Scientist: The target is the flagellar protein FliJ: MAGTAAFSRILHVRENEKKNAQKTYQKSIDIFEEVATQLYSLLRKKETAEQSYEEYLQQTIPIDKIRGQLTYIEKLNHQIVELQRDVQKARNEMDANHERLNNAHVEVKKFEKIMEHRQEKSREMTKKHENESMDNISIQQYLSRKPGD

The starting antibody Fv is: VH: DVQLQESGPSLVKPSQTLSLTCSVTGDSIAYYQWSWIRKFPGNRLEYMGFVNYSGTTVYNPSLKSRISITRDTSKNQYYLDLNSVTTEDTATYYCANLRHGYWGQGTLVTVSA VL: DIVLTQSPATLSVTPGNSVSLSCRASQSVYHQLHWYQQKSHESPRLLIKYINQLESGIPSRFSGSGSGTDFTLSINSVETEDFGMYFCQQSFDIIYTFGGGTKLEIK

Structure prediction before any mutation:
């Protein structure tokens, strides 16, 4: 009885750890999706800016406009590098949190099996004790009745 | 539950710097992306920019170099500085986490001589 | 800039009737289109994200549809608490933009 209560408390702790790991994993997925979408947006803007630049070179376009486009492309490249680093960091953290969640899940499964085994043994021992107690009662009742009478 | 609260002056003189603080409770600002948005008279909303989980900032080009967004993760606060303000910067300013739909209650800032 | 054009600017409706609010993007925003409600003196409230995903706690009478550049917010059987401003917002571009809004008011 006391040992079963102690193990139930440990299982509850392991379940809370899994719940927290799941929340952290979900947060890391949300972060990754957000920065990945932003990187795609910047890459699309760069592609468009580069197409415009190539068109300017094939036309008679003022030098100021060409210089402005090059400056814009340089700004996009800088933002892209920053976001690429953010995406990689977010992916690494997402993978790490996924592993932590898997480990927490395994720990819950281990304690669930321990508790099931202990409950089966406790139930078997209780059933055995009840059967032995009922047998003793039946014997005592038989002996107390006294024959002949 | 996550809550955001803007604080700062409600009146700023032209040419000065508008400085606001967003205090966040219920989650850490070290996660996700945190934004500033403003609503002009006439109900037009303008996205101003963000600071993300790694400290990267991105600003709306319409604000040019006037805007700065910073954060202090130890205080769980992030900040808006908008310099060289004019009467056209009069608006209700919100801090927000748009992806999760968290918004502060907004603070009206009037720019007037 | 991705411009979001909302129409109509004002929509008068009798409670119990259904309405549709339009949002048109100047270029494709793919599925990165979201809807907000804002009542007087309140902060914006996220209703629907990613075209058609209803936020937790938002009544099922709200729904979203559309694709690419044309999006619709539908309110089936408008209730008195639904009156206010509605904004669409795109998150495809790194600089987010909002529509000009549709005011939903009692007829």

Colleague: The structures and outcomes here are all computed, so each verdict reflects a predicted interface and not a measured affinity.

Scientist: With sequential numbering along each chain, H: and L: for the heavy and light chains, and no prefix for the target, what does H:Y53R/L:Y96E do?

Colleague: It is predicted to bind far worse, so the starting design remains the reference, our best so far. H:Tyr53 lies against Ile31, Val35, Lys89 and Ala90 and hydrogen-bonds to the backbone of Asp86 and Ala90, while L:Tyr96 only grazes Glu34 and Gln38. Arginine probably suits that largely nonpolar patch poorly, but the variant has no reliable pose, and either substitution could be responsible.

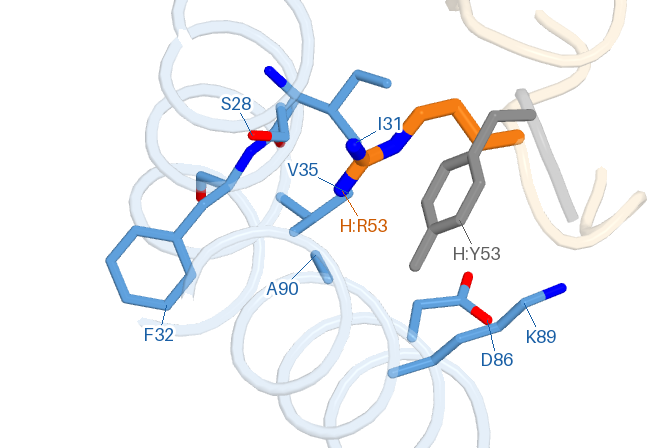
H:Y53R is overlaid on the reference pose, with the old side chain gray, the new one orange, and target residues including Ile31, Val35 and Ala90 blue. Here and below, any dashes link polar atoms that lie close in one sampled model; the discussion ignores those that don't recur across predictions.

Scientist: What about H:R99N/L:D93Q?

Colleague: Predicted binding is reduced. Salt bridges from H:Arg99 to Glu33 and from L:Asp93 to Lys45 disappear, and the neutral amides hardly reach the target. H:Arg99's packing against Glu34 goes too, as does H:Thr56's against Glu82. Charge pairing seems useful, though this step cannot say which pair matters more.

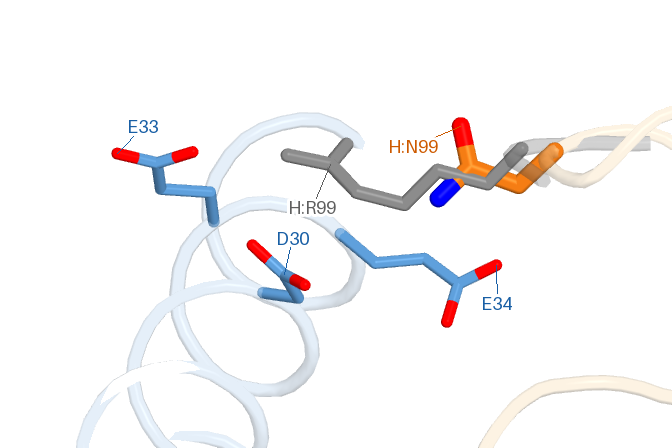
H:R99N is shown with target Asp30, Glu33 and Glu34.

Scientist: How does H:Q33M/H:V58M fare?

Colleague: It is predicted to bind better and becomes the reference. H:Val58 scarcely reaches Gln79, whereas the longer H:Met58 rests against both Gln79 and Leu83. H:Met33 gives up glutamine's hydrogen bond to Gln38 but stays against Glu34 and adds a backbone hydrogen bond to it. Elsewhere, H:Asn52 picks up a bond to Gln38, H:Tyr53 settles against Asp86, and L:Phe92 meets Arg44. Fuller packing plausibly explains the gain, which belongs to the pair.

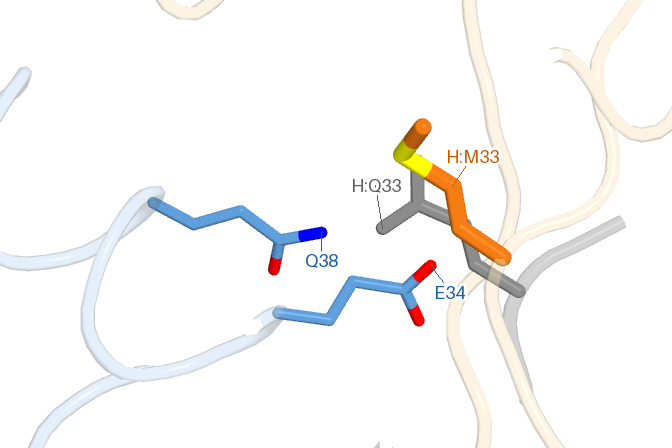
H:Q33M appears beside target Glu34 and Gln38.

Scientist: With both methionines carried forward, what comes of H:S54D/H:R99K?

Colleague: The pair is expected to reduce affinity sharply. In the reference, H:Ser54 hydrogen-bonds to Asp86, so an aspartate there could bring like charges together. Lysine keeps the charge of H:Arg99 but may not reproduce its fit against Glu33 and Glu34. Both ideas are inferences, since the variant cannot be placed with confidence.

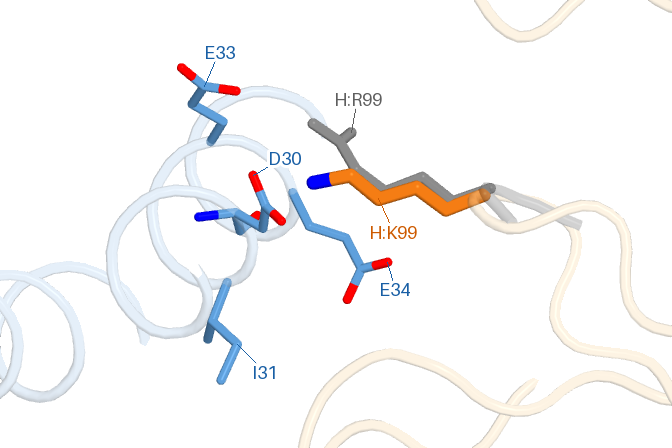
H:R99K is overlaid on the reference pose near target Glu33 and Glu34.

Scientist: And H:Y32G/L:D93V?

Colleague: By the model, it is much less likely to bind. Glycine removes the H:Tyr32 ring that covers Lys27 and Ile31, and may loosen the loop. Valine cannot replace the salt bridge from L:Asp93 to Lys45. No dependable pose emerges to show what survives.

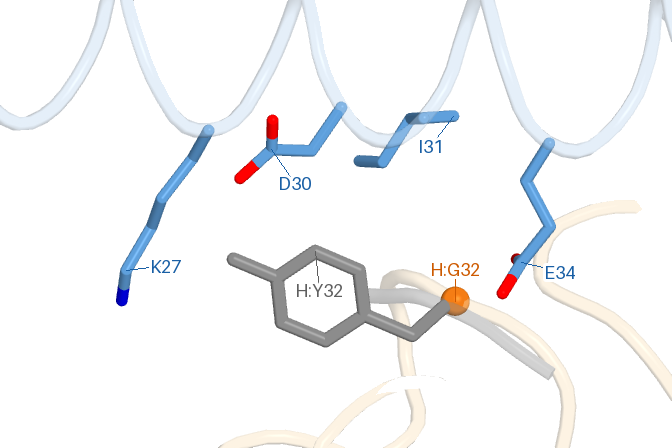
H:Y32G is drawn on the reference pose with target Lys27 and Ile31.

Scientist: What happens with H:Y53F/H:S54A?

Colleague: Predicted binding is essentially unchanged, and the reference stays. Removing both hydroxyls costs the hydrogen bonds these residues make with Asp86 and Ala90, and H:Asn52 loses its bond to Gln38. Yet H:Phe53 still covers Ile31, Val35, Asp86 and Ala90 and also meets Lys89, while H:Ala54 sits against Asp86. This suggests that the ring's packing matters more than those hydrogen bonds.

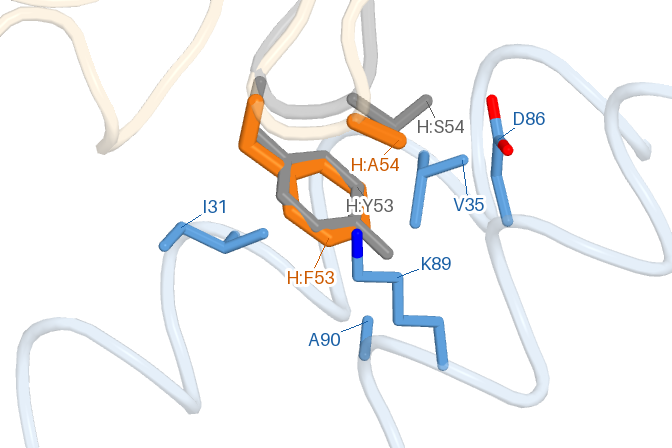
H:Y53F/H:S54A is shown among target Ile31, Val35, Asp86, Lys89 and Ala90.

Scientist: What is the result for H:N52K/H:R99H?

Colleague: It is far inferior by the score, with no trustworthy pose. H:Asn52 links Gln38 and Asp86 through hydrogen bonds, which a compact amide can both donate and accept. Lysine is longer and only donates. Histidine, shorter than arginine and mostly neutral, is probably a poor partner for Glu33.

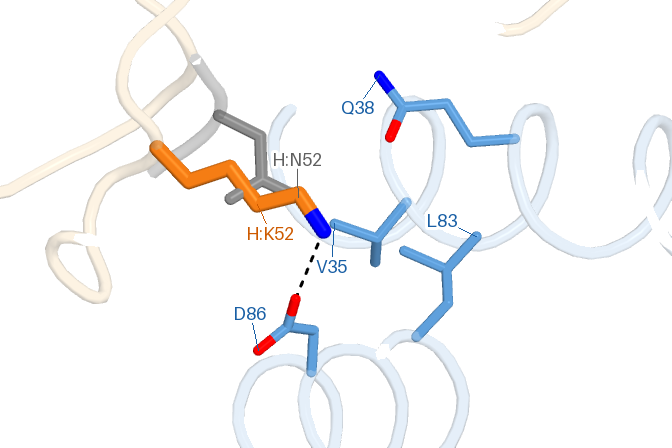
H:N52K appears with target Val35, Gln38, Leu83 and Asp86.

Scientist: How about L:Y30G/L:F92L?

Colleague: It is predicted to bind about as well as the reference and is not kept. L:Tyr30 only brushes Arg44, so little is lost when glycine makes no lasting contact. L:Leu92 preserves phenylalanine's backbone hydrogen bond to Ser41 and its packing against Arg44, and H:Met58 gains contact with Leu42. Neither ring appears essential.

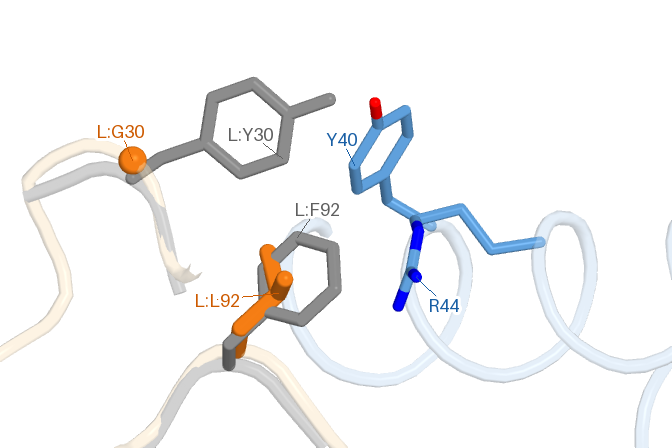
L:Y30G/L:F92L is shown with target Tyr40 and Arg44.

Scientist: What does H:Y31S/H:S54A give?

Colleague: This pair is expected to enhance affinity, and the variant becomes the reference. H:Tyr31 leans on Lys27 and Ile31, whereas the small H:Ser31 hydrogen-bonds to Lys27. H:Ala54 makes the opposite trade, replacing a hydrogen bond to Asp86 with packing. The same alanine brings no net gain alongside H:Y53F, but neither substitution is tested alone, so the serine cannot simply take the credit.

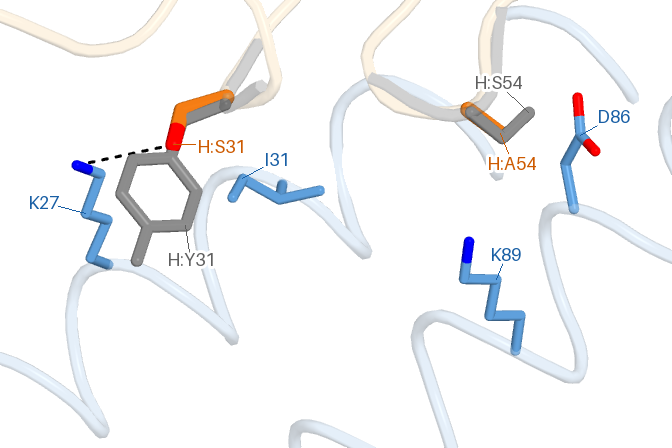
H:Y31S/H:S54A is drawn with target Lys27, Ile31, Asp86 and Lys89.

Scientist: From that reference, what about H:Y32V/H:R99Y?

Colleague: It is predicted to bind worse. H:Val32 keeps contact with Ile31 and adds Asp30 and Glu34, but leaves Lys27, which also loses its bond to H:Ser31. H:Tyr99 touches and hydrogen-bonds to Asp30 in place of arginine's contacts with Glu33 and Glu34. Even with a backbone bond gained between L:Ile94 and Ser41, the new contacts apparently do not repay the loss of the salt bridge and the hold on Lys27.

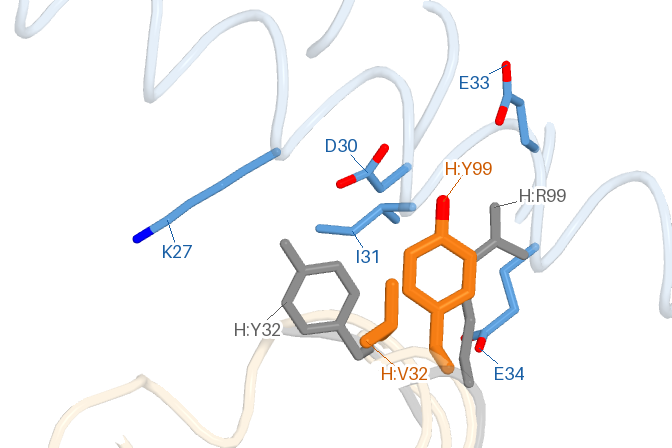
H:Y32V/H:R99Y appears with target Lys27, Asp30, Ile31, Glu33 and Glu34.

Scientist: Where does H:N52D/H:M58Y land?

Colleague: Predicted binding is greatly reduced, and the pose is uncertain. Aspartate keeps the shape of H:Asn52 but would put a negative charge beside Asp86. Tyrosine may also fit less easily than the flexible H:Met58 against Gln79 and Leu83, though the two effects cannot be separated.

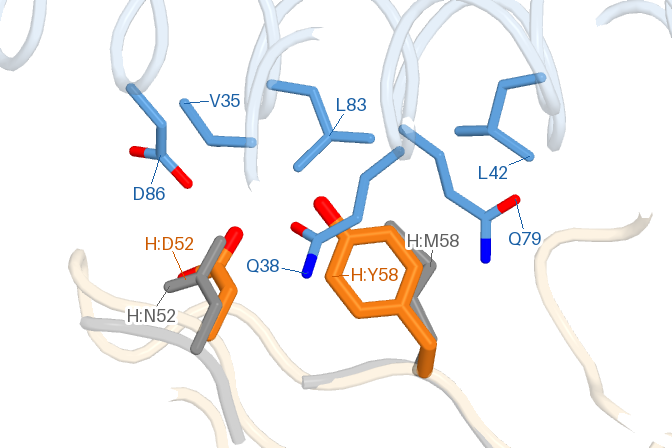
H:N52D/H:M58Y is overlaid on the reference pose by target Gln38, Gln79, Leu83 and Asp86.

Scientist: And the step with H:Y53W/H:R99D?

Colleague: The model makes it far less likely to bind and finds no convincing placement. Tryptophan may be too bulky for the site H:Tyr53 occupies between Ile31, Val35 and Ala90. Aspartate reverses the charge of H:Arg99 next to Glu33 and Glu34, probably turning attraction into repulsion, so tryptophan alone cannot be blamed.

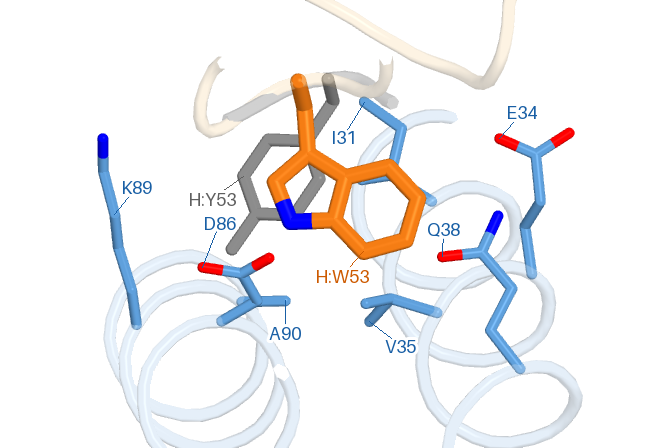
H:Y53W is drawn on the reference pose with target Ile31, Val35, Asp86 and Ala90.

Scientist: What follows from H:Y32S/H:F50G?

Colleague: The variant is inferior by the score. H:Ser32 only skims Glu34, without tyrosine's packing against Lys27 and Ile31, and H:Gly50 loses phenylalanine's contact with Gln38. The contacts of H:Thr56 with Glu82 and H:Met58 with Gln79 also go, along with L:Phe92's backbone bond to Ser41. H:Arg99 gains a salt bridge to Asp30 and L:Phe92 reaches Tyr40, suggesting that the interface shifts without making up for the missing rings.

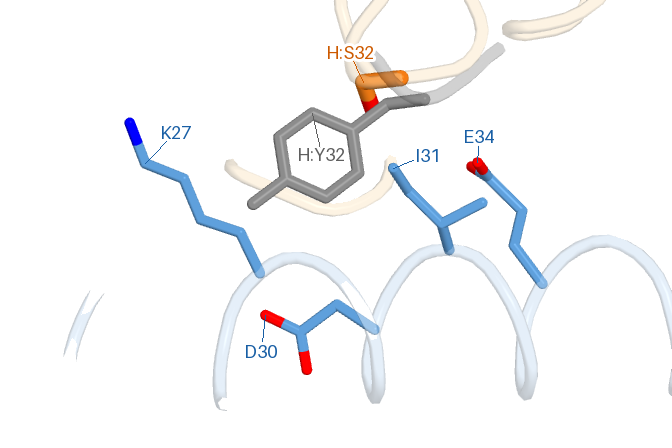
H:Y32S is shown with target Lys27, Asp30, Ile31 and Glu34.

Scientist: How does H:Y32K/H:N52S compare?

Colleague: It is expected to reduce affinity greatly. Lysine would replace the H:Tyr32 ring with a positive charge near Lys27, and serine may be too short to span Gln38 and Asp86 as H:Asn52 does. Without a reliable pose, both explanations remain tentative.

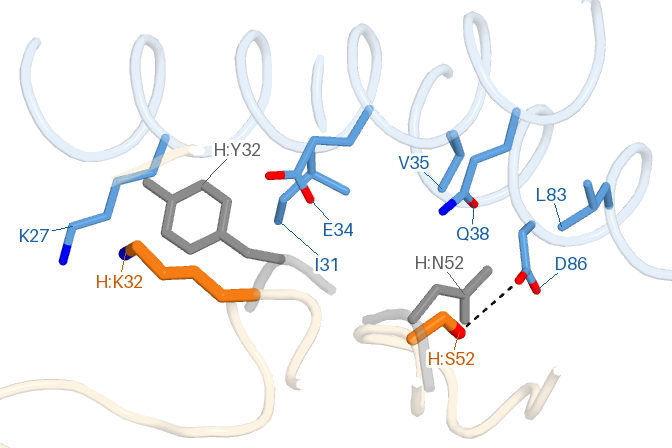
H:Y32K/H:N52S appears with target Lys27, Ile31, Gln38 and Asp86.

Scientist: What about H:S31Y/H:M58F?

Colleague: By the score it is about level, so the reference holds. The restored H:Tyr31 lies against Lys27 and Ile31 in place of serine's hydrogen bond, while H:Tyr32 loses contact with Lys27. H:Phe58 keeps methionine's contacts with Gln79 and Leu83 and adds Leu42, so a ring can apparently fit there. The substitutions could each be neutral or could offset one another.

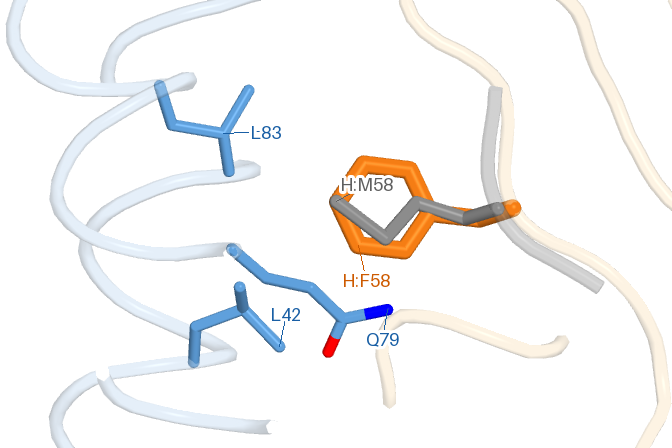
H:M58F is drawn beside target Leu42, Gln79 and Leu83.

Scientist: What does H:F50D/L:D93G do?

Colleague: It is predicted to bind much worse, and its placement is unresolved. Aspartate puts a charge where H:Phe50 lies against Gln38, which could be costly if it is shielded from water. Glycine removes the carboxylate with which L:Asp93 pairs with Lys45.

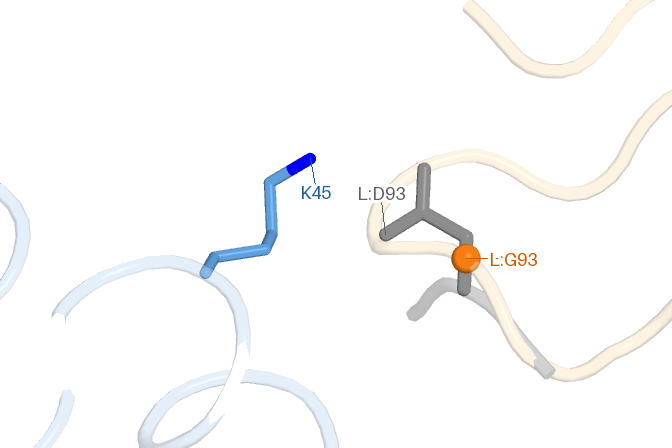
L:D93G is overlaid on the reference pose beside target Lys45.

Scientist: And H:D27N/H:F50W?

Colleague: Predicted binding is about the same, and neither substitution is kept. H:Asn27 makes only a glancing contact with Lys27, where aspartate forms a salt bridge. H:Trp50 keeps the packing against Gln38. Meanwhile L:Ile94 gains contact with Ser41 and Lys45, and H:Met58 loses Leu83. This salt bridge seems dispensable, at least in combination with the larger ring.

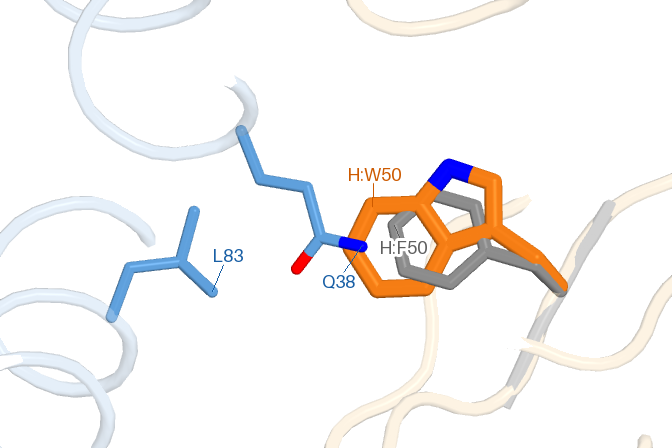
H:F50W is shown with target Gln38 and Leu83.

Scientist: Which design comes out best overall?

Colleague: The one carrying H:Y31S/H:Q33M/H:S54A/H:V58M, with the light chain unchanged. It is predicted to bind better than the start, and its interface is modelled with confidence. Its sequence is: VH: DVQLQESGPSLVKPSQTLSLTCSVTGDSIASYMWSWIRKFPGNRLEYMGFVNYAGTTMYNPSLKSRISITRDTSKNQYYLDLNSVTTEDTATYYCANLRHGYWGQGTLVTVSA VL: DIVLTQSPATLSVTPGNSVSLSCRASQSVYHQLHWYQQKSHESPRLLIKYINQLESGIPSRFSGSGSGTDFTLSINSVETEDFGMYFCQQSFDIIYTFGGGTKLEIK

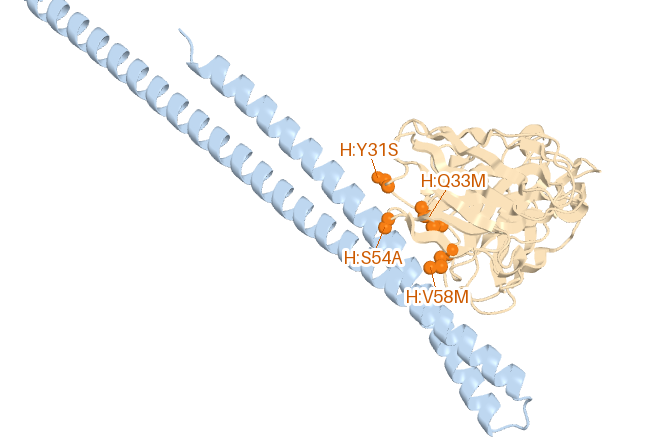
The whole final complex is shown with the target pale blue, the binder pale orange, and side chains that differ from the start as orange spheres.

Scientist: So what does this target want from a binder?

Colleague: The predictions favor aromatic and nonpolar side chains laid along its helices. That means tyrosine or phenylalanine at H:53 over Ile31, Val35 and Ala90, tyrosine at H:32 against Lys27 and Ile31, and phenylalanine or tryptophan at H:50 against Gln38. Methionine or phenylalanine at H:58 reaches Gln79 and Leu83. The predicted gains come from H:Met33 together with H:Met58, and from the small H:Ser31 together with H:Ala54.

Among polar contacts, they favor a neutral amide, H:Asn52, between Gln38 and Asp86, with H:Arg99 facing Glu33 and L:Asp93 facing Lys45. Every step that replaces one of these three is predicted to bind worse, although the substitutions always come in pairs, so each residue's share is inferred. H:27, L:30 and L:92 look more forgiving. The predictions argue against stripping the rings from H:32 and H:50, putting a charge in place of the rings at H:32, H:50 or H:53, and placing acidic side chains beside Glu33, Glu34 or Asp86.